Sequence changes in a minibinder against a phage gp6-like connector protein

The target was a phage gp6-like head-tail connector protein from Rhodovulum. The site was a largely helical surface, bordered by strands and loops.

Target sequence: MRAIPVLVTPPAVPVVSLEEAKAHLRIDHADQDAMIEGLVLAATAHLDGWRGVLGRAIMPQIWQETHVGPGPYLLAMPDVSEITASAGGAVRVETTALGPLVTLAEPVEAVTLRYTCGLPAAQLRAAEVAVKLYIAHLYDGSDLSPAFGAMMEALRWRAV

Starting minibinder, 87 residues: HNFKLGFIFRMAGKSDEEAKKAINFIIKQLEENGWPLNYLAYYFKGKSPEAIFTGAYLLAQSHPDIELDEEEIERVAKEEANYEYRF

Backbone model:
């Protein structure tokens, strides 16, 4: 059973800045900056992280989860690195079809696992484009294209 | 025109105090539906009430389990009740 993760350290850099959003919308004035900033926030939060549609962290960020009982532990998020454990000694990680599987050197009654997650570089540009397309969708109410749907399907994490 | 933006523009005409009350109401809906406050704070803290309201409203509207009542949001914005603003 997967635990529910919580965000510990948010991304240092947004995938789409206010100015990049304005450029995508072809807006060259500041009269609507507050509203556009809200669109960026909504679109990014809609896609990003465990709660987002992708179920994946876009820009590098730190999450953690707490487990009761001995391992192994299936992590709630993919694309993990730099995993630390609050107890149980050395951490071993195996990639599985169900996600990252963590084994501790010693069994413990409870453990907090903390890890960095973020998209591989090869997928980051697609996520950037997806966020921009969603911003435009929110801005003018236009339908999302089949290209957006294909990007979401390609990026979305699914446990198999 | 985008009807979601029509409501957002109407709420943008409210005072900062009214906007903050509306934000607090929407944030409670997001929290109750599994959006942790620290995750929301990453996006919203330090932003203007207009930006936060826009972002929170649209994020909540995109979530199938959250039903926002615009008349209730406007009523809450006008209330003289105590509230806690978290951004």
């Amino acid at each position: 059973m997967r635990a529910i993760p919580v965000l510990v350290t948010p991304p240092a850099v947004p995938v789409v800045s206010l100015e990049e959003a304005k450029a995508h919308l072809r807006i060259d004035h500041a009269d609507q900056d507050a509203m556009i900033e809200g669109l960026v926030l909504a679109a990014t939060a809609h896609l990003d992280g465990w709660r987002g549609v992708l179920g994946r962290a876009i820009m590098p960020q730190i999450w953690q989860e707490t487990h009761v009982g001995p391992g192994p532990y299936l992590l709630a998020m993919p694309d993990v690195s730099e995993i630390t454990a609050s107890a149980g000694g050395a951490v071993r990680v195996e990639t599985t079809a169900l996600g990252p599987l963590v084994t501790l050197a010693e069994p413990v009654e409870a453990v907090t696992l903390r890890y960095t997650c973020g998209l591989p570089a090869a997928q980051l540009r697609a996520a950037e484009v997806a966020v921009k397309l969603y911003i435009a969708h929110l801005y003018d109410g236009s339908d999302l294209s089949p290209a957006f749907g294909a990007m979401m399907e390609a990026l979305r994490w699914r446990a198999v | 025109h985008n009807f979601k933006l029509g409501f957002i523009f109407r709420m943008a005409g409210k005072s900062d105090e009214e906007a903050k009350k509306a934000i607090n109401f929407i944030i409670k809906q997001l929290e109750e539906n599994g959006w942790p406050l620290n995750y929301l704070a990453y996006y919203f803290k330090g932003k203007s009430p207009e930006a936060i309201f826009t972002g929170a409203y649209l994020l909540a509207q995109s979530h199938p389990d959250i039903e926002l009542d615009e008349e209730e949001i406007e009523r809450v914005a006008k209330e003289e009740a105590n509230y806690e603003y978290r951004f």

All structures and effects on binding were computed, and none was measured. In the starting model, the binder's third helix met target L7, P10, L41 and D48, while its fourth ran along the target helix from A34 to H46. Each mutant was built on, and compared with, the best design so far, called the baseline.

Applying N2->R, W35->F, A51->Q and T54->L to the binder sent predicted binding sharply down. Binder A51 and T54 had fitted against target A34, M35, E37 and G38, where larger side chains may have lacked room. The mutant could not be placed reliably, and no single change could be blamed.

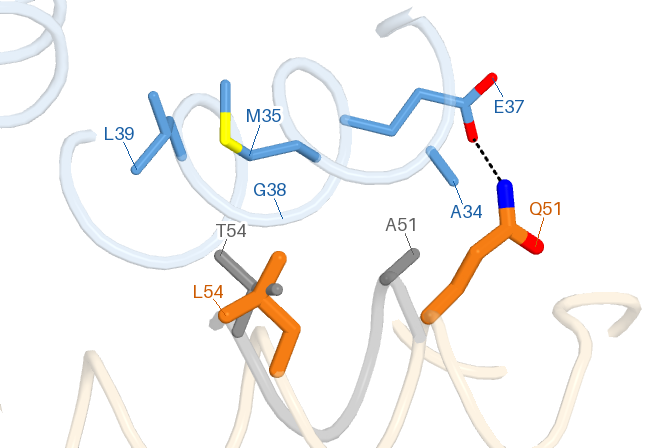
T54->L and A51->Q near target A34, M35, E37 and G38, with old side chains gray, new ones orange and target residues blue. The close-ups each come from a single predicted structure, whose polar contacts are dashed; the text follows the consensus of the predictions, so the two can differ.

For N2->Q, L5->A, Y39->F and E50->A, the prediction was worse binding. Lacking a hydroxyl, binder F39 stayed against target W63 but lost the hydrogen bonds to target D48. Binder positions 2 and 5 also let go of target L138 and Y139, so several losses may have contributed.

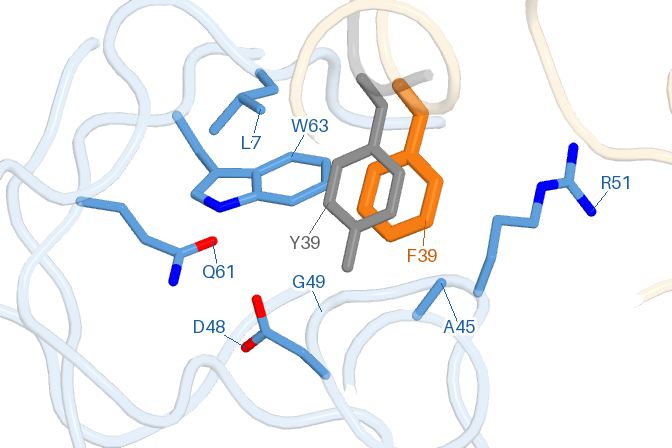
Y39->F among target L7, D48, G49 and W63.

With L58->D alone, the binder was predicted to engage the target far less readily. The leucine had rested against target L138, and the mutant had no dependable placement. Burying a carboxylate at this hydrophobic contact was probably too costly.

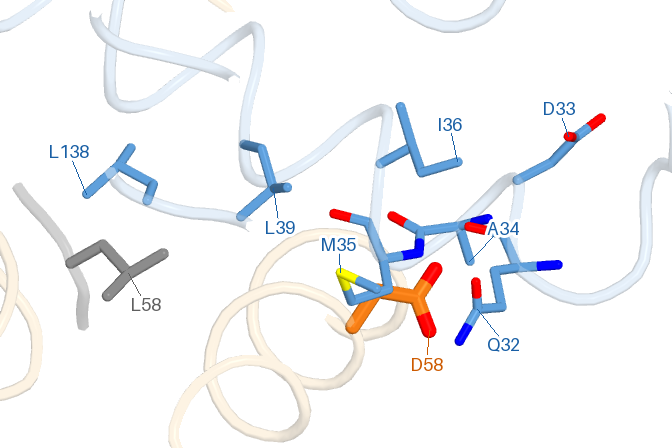
L58->D laid onto the earlier pose, near target M35, L39 and L138.

The computed affinity of the N38->I, K47->V and E50->R mutant sank far below the baseline. Its bound position was uncertain. Isoleucine could not replace the side-chain hydrogen bond from binder N38 to the target L7 backbone, nor valine the salt bridge from binder K47 to target E37.

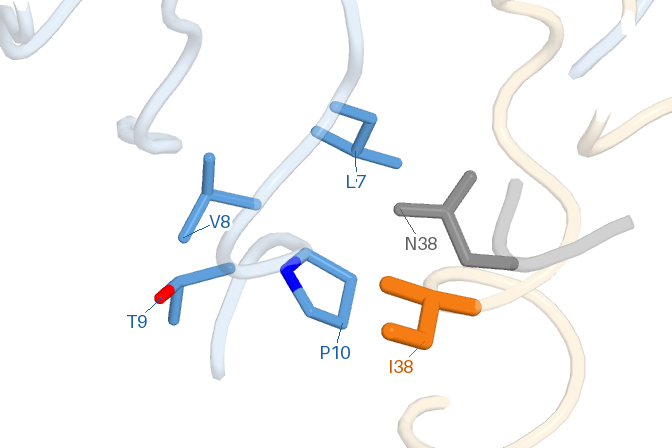
N38->I beside target L7, V8, T9 and P10.

Together, L5->K, Y42->L and V76->A improved modelled binding, and this mutant became the baseline. Binder L42 lay against target L7 and P10, whereas the tyrosine had met P10 and P11. Binder K5 only grazed target M35 and Y139, and position 76 made no lasting contact. Leucine may have suited the nonpolar patch, but its effect was not isolated.

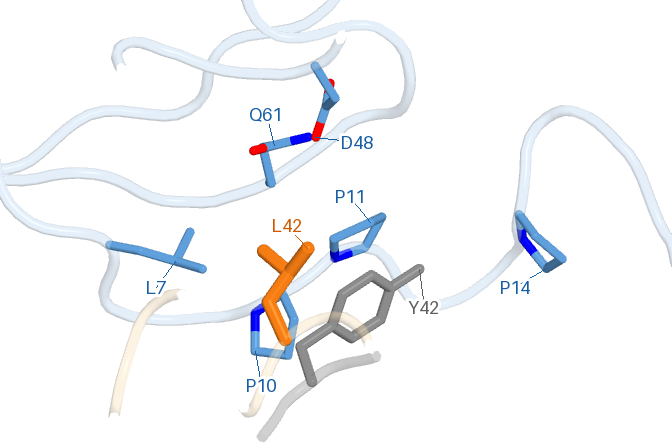
Y42->L near target L7, P10 and P11.

When W35->Y, N38->G, L42->Y and T54->L were applied, predicted binding fell steeply. Binder G38 lost the hydrogen bond to target L7, and Y42 moved off that leucine too, although it bonded to the target P11 backbone. Binder Y35 and L54 kept their predecessors' partners. A weaker hold on target L7 was one plausible cause.

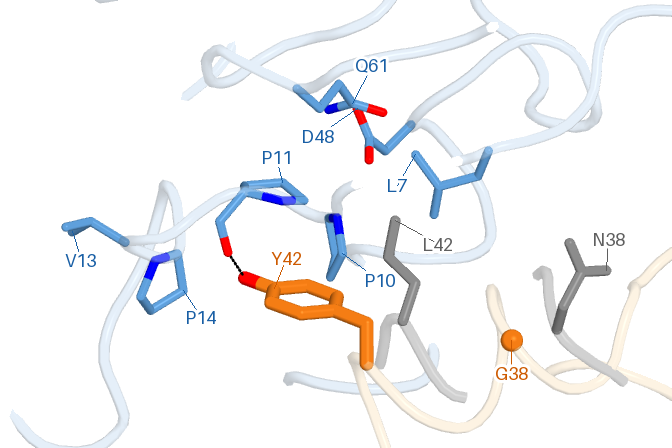
L42->Y and N38->G near target L7, P10 and P11.

The forecast for K47->E, E50->F and L59->M was much worse binding. Charge reversal at binder position 47 removed the salt bridge and probably repelled target E37. The binder shifted, with F50 leaving target A34 for M35, G38 and L39. Binder M59 merely brushed target R51, whereas the leucine had covered target A45 and H46.

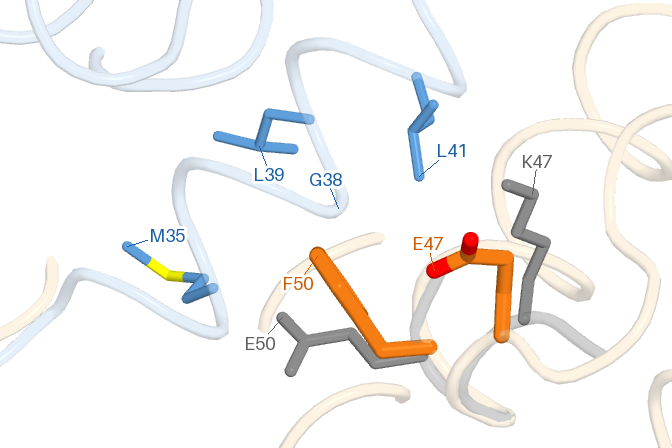
E50->F and K47->E near target M35, G38, L39 and L41, with the old binder laid onto the new pose.

Carrying P36->Y, L42->M and G55->Q, the binder was expected to bind far less readily. Binder Y36 left target R51 for the region around V6, L7 and W63, and binder M42 traded target L7 and P10 for P11. Binder Q55 reached target E37 and G38. These additions apparently failed to offset the losses, which included binder Y39 against target W63 and binder L59 against target A45.

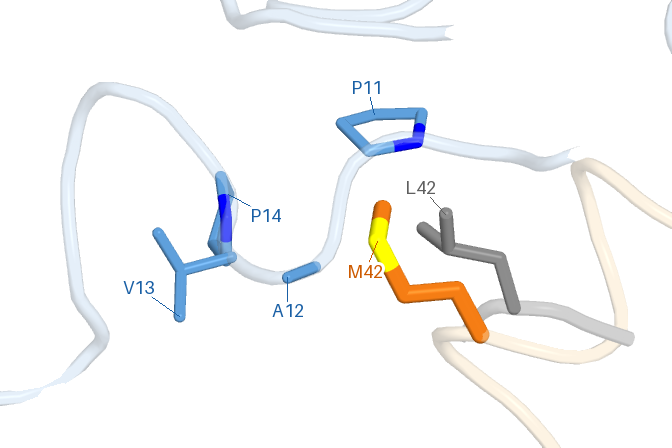
L42->M near target P11 to P14, with the old binder laid onto the new pose.

The predicted affinity of the A51->F mutant dropped far below the baseline. The alanine had sat against target A34 and E37, while the ring spread over E37, G38 and L41. Binder K47 lost both its salt bridge and its contact with target L41, suggesting that the ring had displaced it.

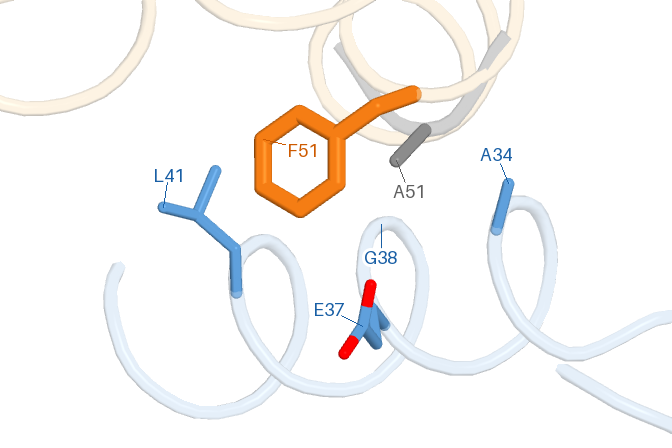
A51->F against target A34, E37, G38 and L41.

The modelled effect of A51->Y was to reduce binding greatly. Tyrosine met the same target residues as phenylalanine, binder K47 suffered the same losses, and the binder shifted. Both results pointed to a need for a small side chain here.

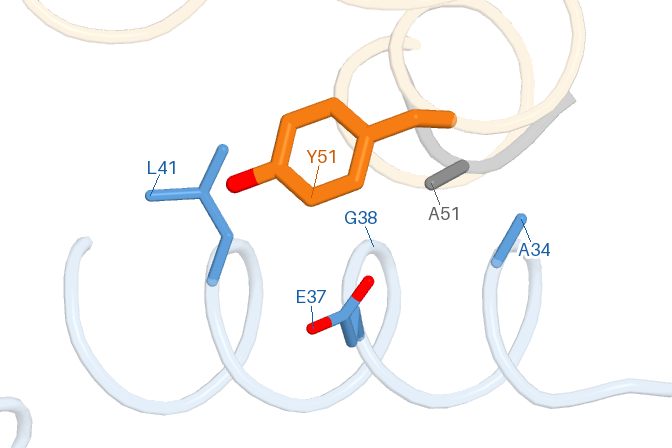
A51->Y against target A34, E37, G38 and L41.

Introducing K5->F, G34->Y, P36->Y and K47->Y drove computed binding far down, leaving no trustworthy bound arrangement. The backbone of binder G34 had hydrogen-bonded to target R51, with binder P36 alongside. Aromatic replacements may have distorted this loop, and tyrosine at binder position 47 could not form the salt bridge.

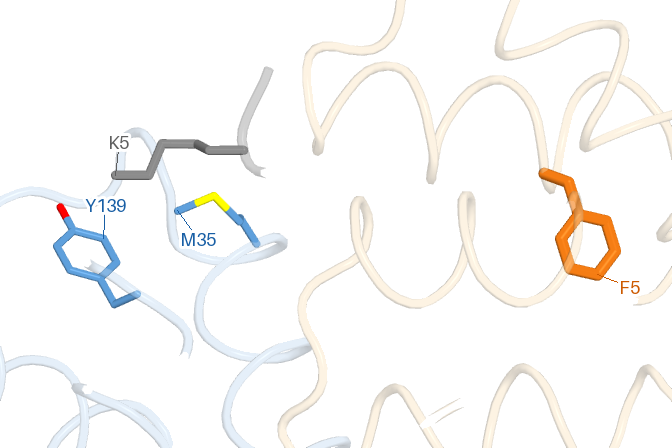
K5->F laid onto the earlier pose, near target M35 and Y139.

For F3->W, P36->K and K47->R, much worse binding was predicted. Binder R47 preserved the salt bridge, so the other changes were likelier causes. Binder W3 lost the phenylalanine's contacts with target L138 and Y139, and binder K36 lost the proline's contact with target R51, perhaps through repulsion between positive charges.

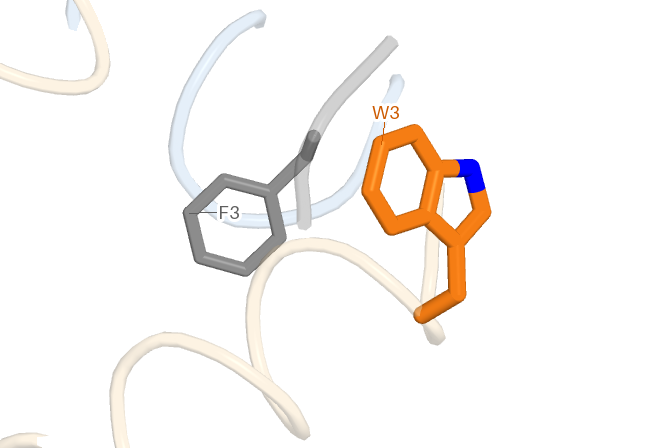
F3->W with the old binder laid onto the new pose and no target residue close enough to draw.

With K47->A, S48->A and G55->Y, the binder was modelled as binding far less readily. Binder A47 gave up the salt bridge, and A48 lost a faint contact with target A34. Binder Y55 pressed on target A42 and A45, where glycine had only skimmed the helix. Its bulk may have caused the accompanying shift, in which binder G34 lost its bond to target R51.

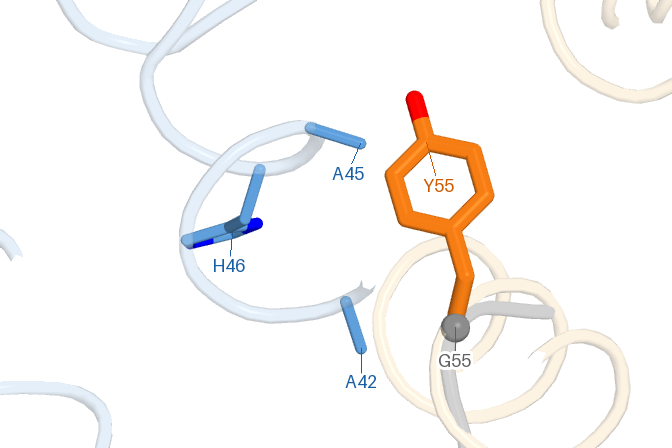
G55->Y near target A42, A45 and H46, with the old binder laid onto the new pose.

The expected affinity of the N38->H, S48->M and L58->K mutant fell far below the baseline, and no reliable complex emerged. Binder L58 had contacted target L39 in this baseline. A charge there was probably unfavorable, as with aspartate, although replacing binder N38 also put its hydrogen bond at risk.

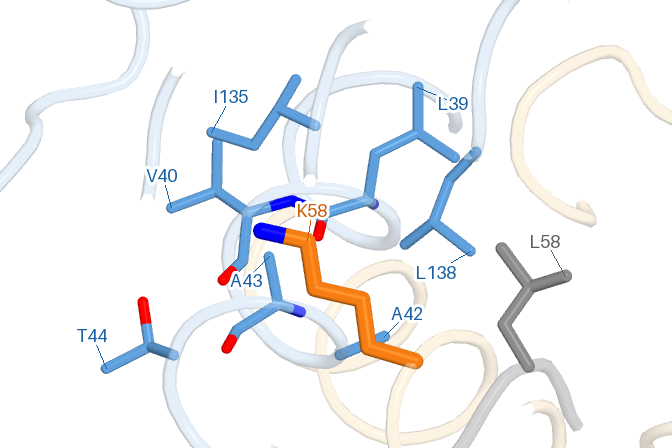
L58->K laid onto the earlier pose, near target L39, I135 and L138.

On its own, W35->F improved predicted binding and was carried forward. The tryptophan had leaned on target R51, whereas the phenylalanine lightly touched target A45. Binder Y39, Y43 and S62 gained contacts with target A45, P10 and H46, respectively, so the smaller ring may have let the interface settle. The first mutant had contained this same change, showing how a combination could hide a useful one.

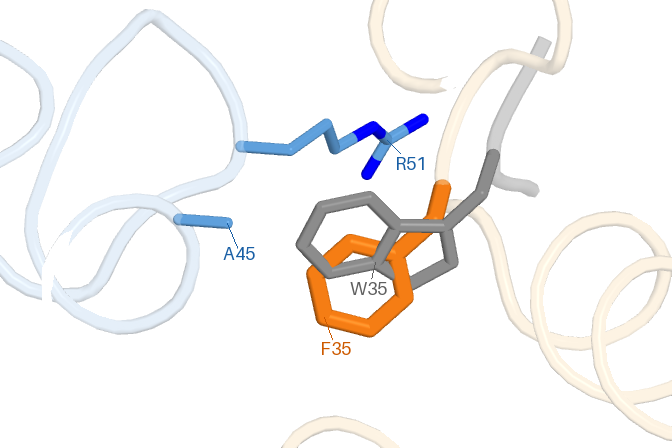
W35->F near target A45 and R51.

Applying K5->I, N24->D, Y43->L and H63->Y sent predicted binding up, and these changes were kept. Binder Y63 lay against target H46 and hydrogen-bonded to it, where histidine had made no stable contact. Binder L43 met target T44 and A45, giving up the tyrosine's bond to target D48 and its contacts with L7, P10 and P11. Binder I5 lost a bond that the lysine had by then formed to the target Y139 backbone, and binder position 24 stayed out of contact. The new link to target H46 may have helped, but was not tested alone.

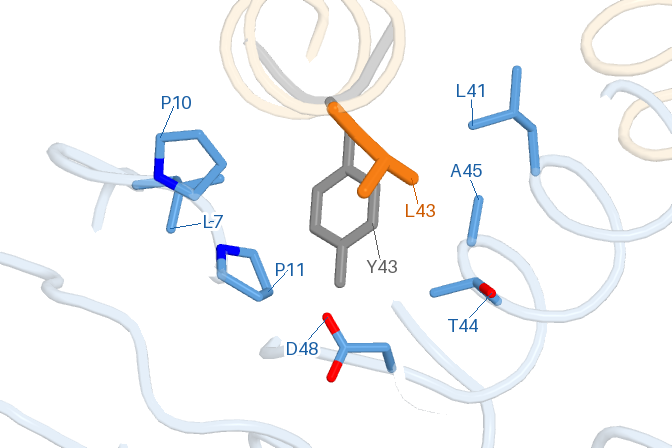
Y43->L near target L7, P10, T44, A45 and D48.

This mutant was the best design overall, with a confidently modelled interface and far better predicted binding than the start. Its net changes were L5->I, N24->D, W35->F, Y42->L, Y43->L, H63->Y and V76->A.

Final sequence: HNFKIGFIFRMAGKSDEEAKKAIDFIIKQLEENGFPLNYLALLFKGKSPEAIFTGAYLLAQSYPDIELDEEEIERAAKEEANYEYRF

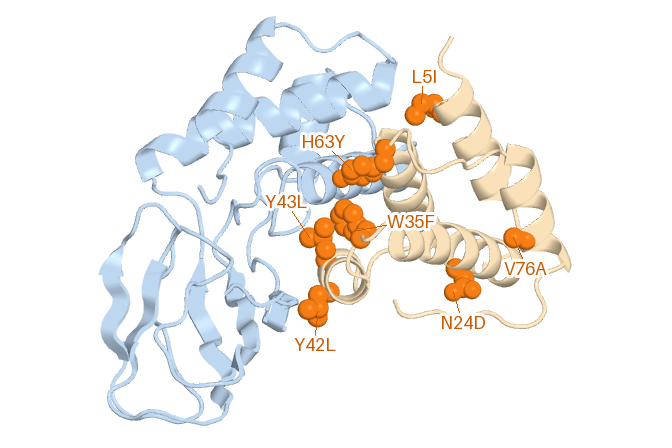
The final complex, with the target pale blue, the binder pale orange and side chains that differ from the start as orange spheres.

The predictions favored a close nonpolar fit along the target helix, with small residues at binder positions 51 and 55, T54 against target M35 and G38, and hydrophobic side chains at binder positions 43, 44, 58 and 59. Polar anchors surrounded this core: binder N38 to the target L7 backbone, Y39 to target D48, K47 to target E37, Y63 to target H46, and the G34 backbone to target R51. Phenylalanine was preferred to tryptophan at binder position 35, and leucine at 42 accompanied a gain. The clearest things to avoid in the binder were an aromatic ring at 51 and an acidic residue at 58. Bulk at 54 or 55, lysine at 58, and replacement of P36, N38, Y39 or K47 also appeared unfavorable, though only in mutants with several changes.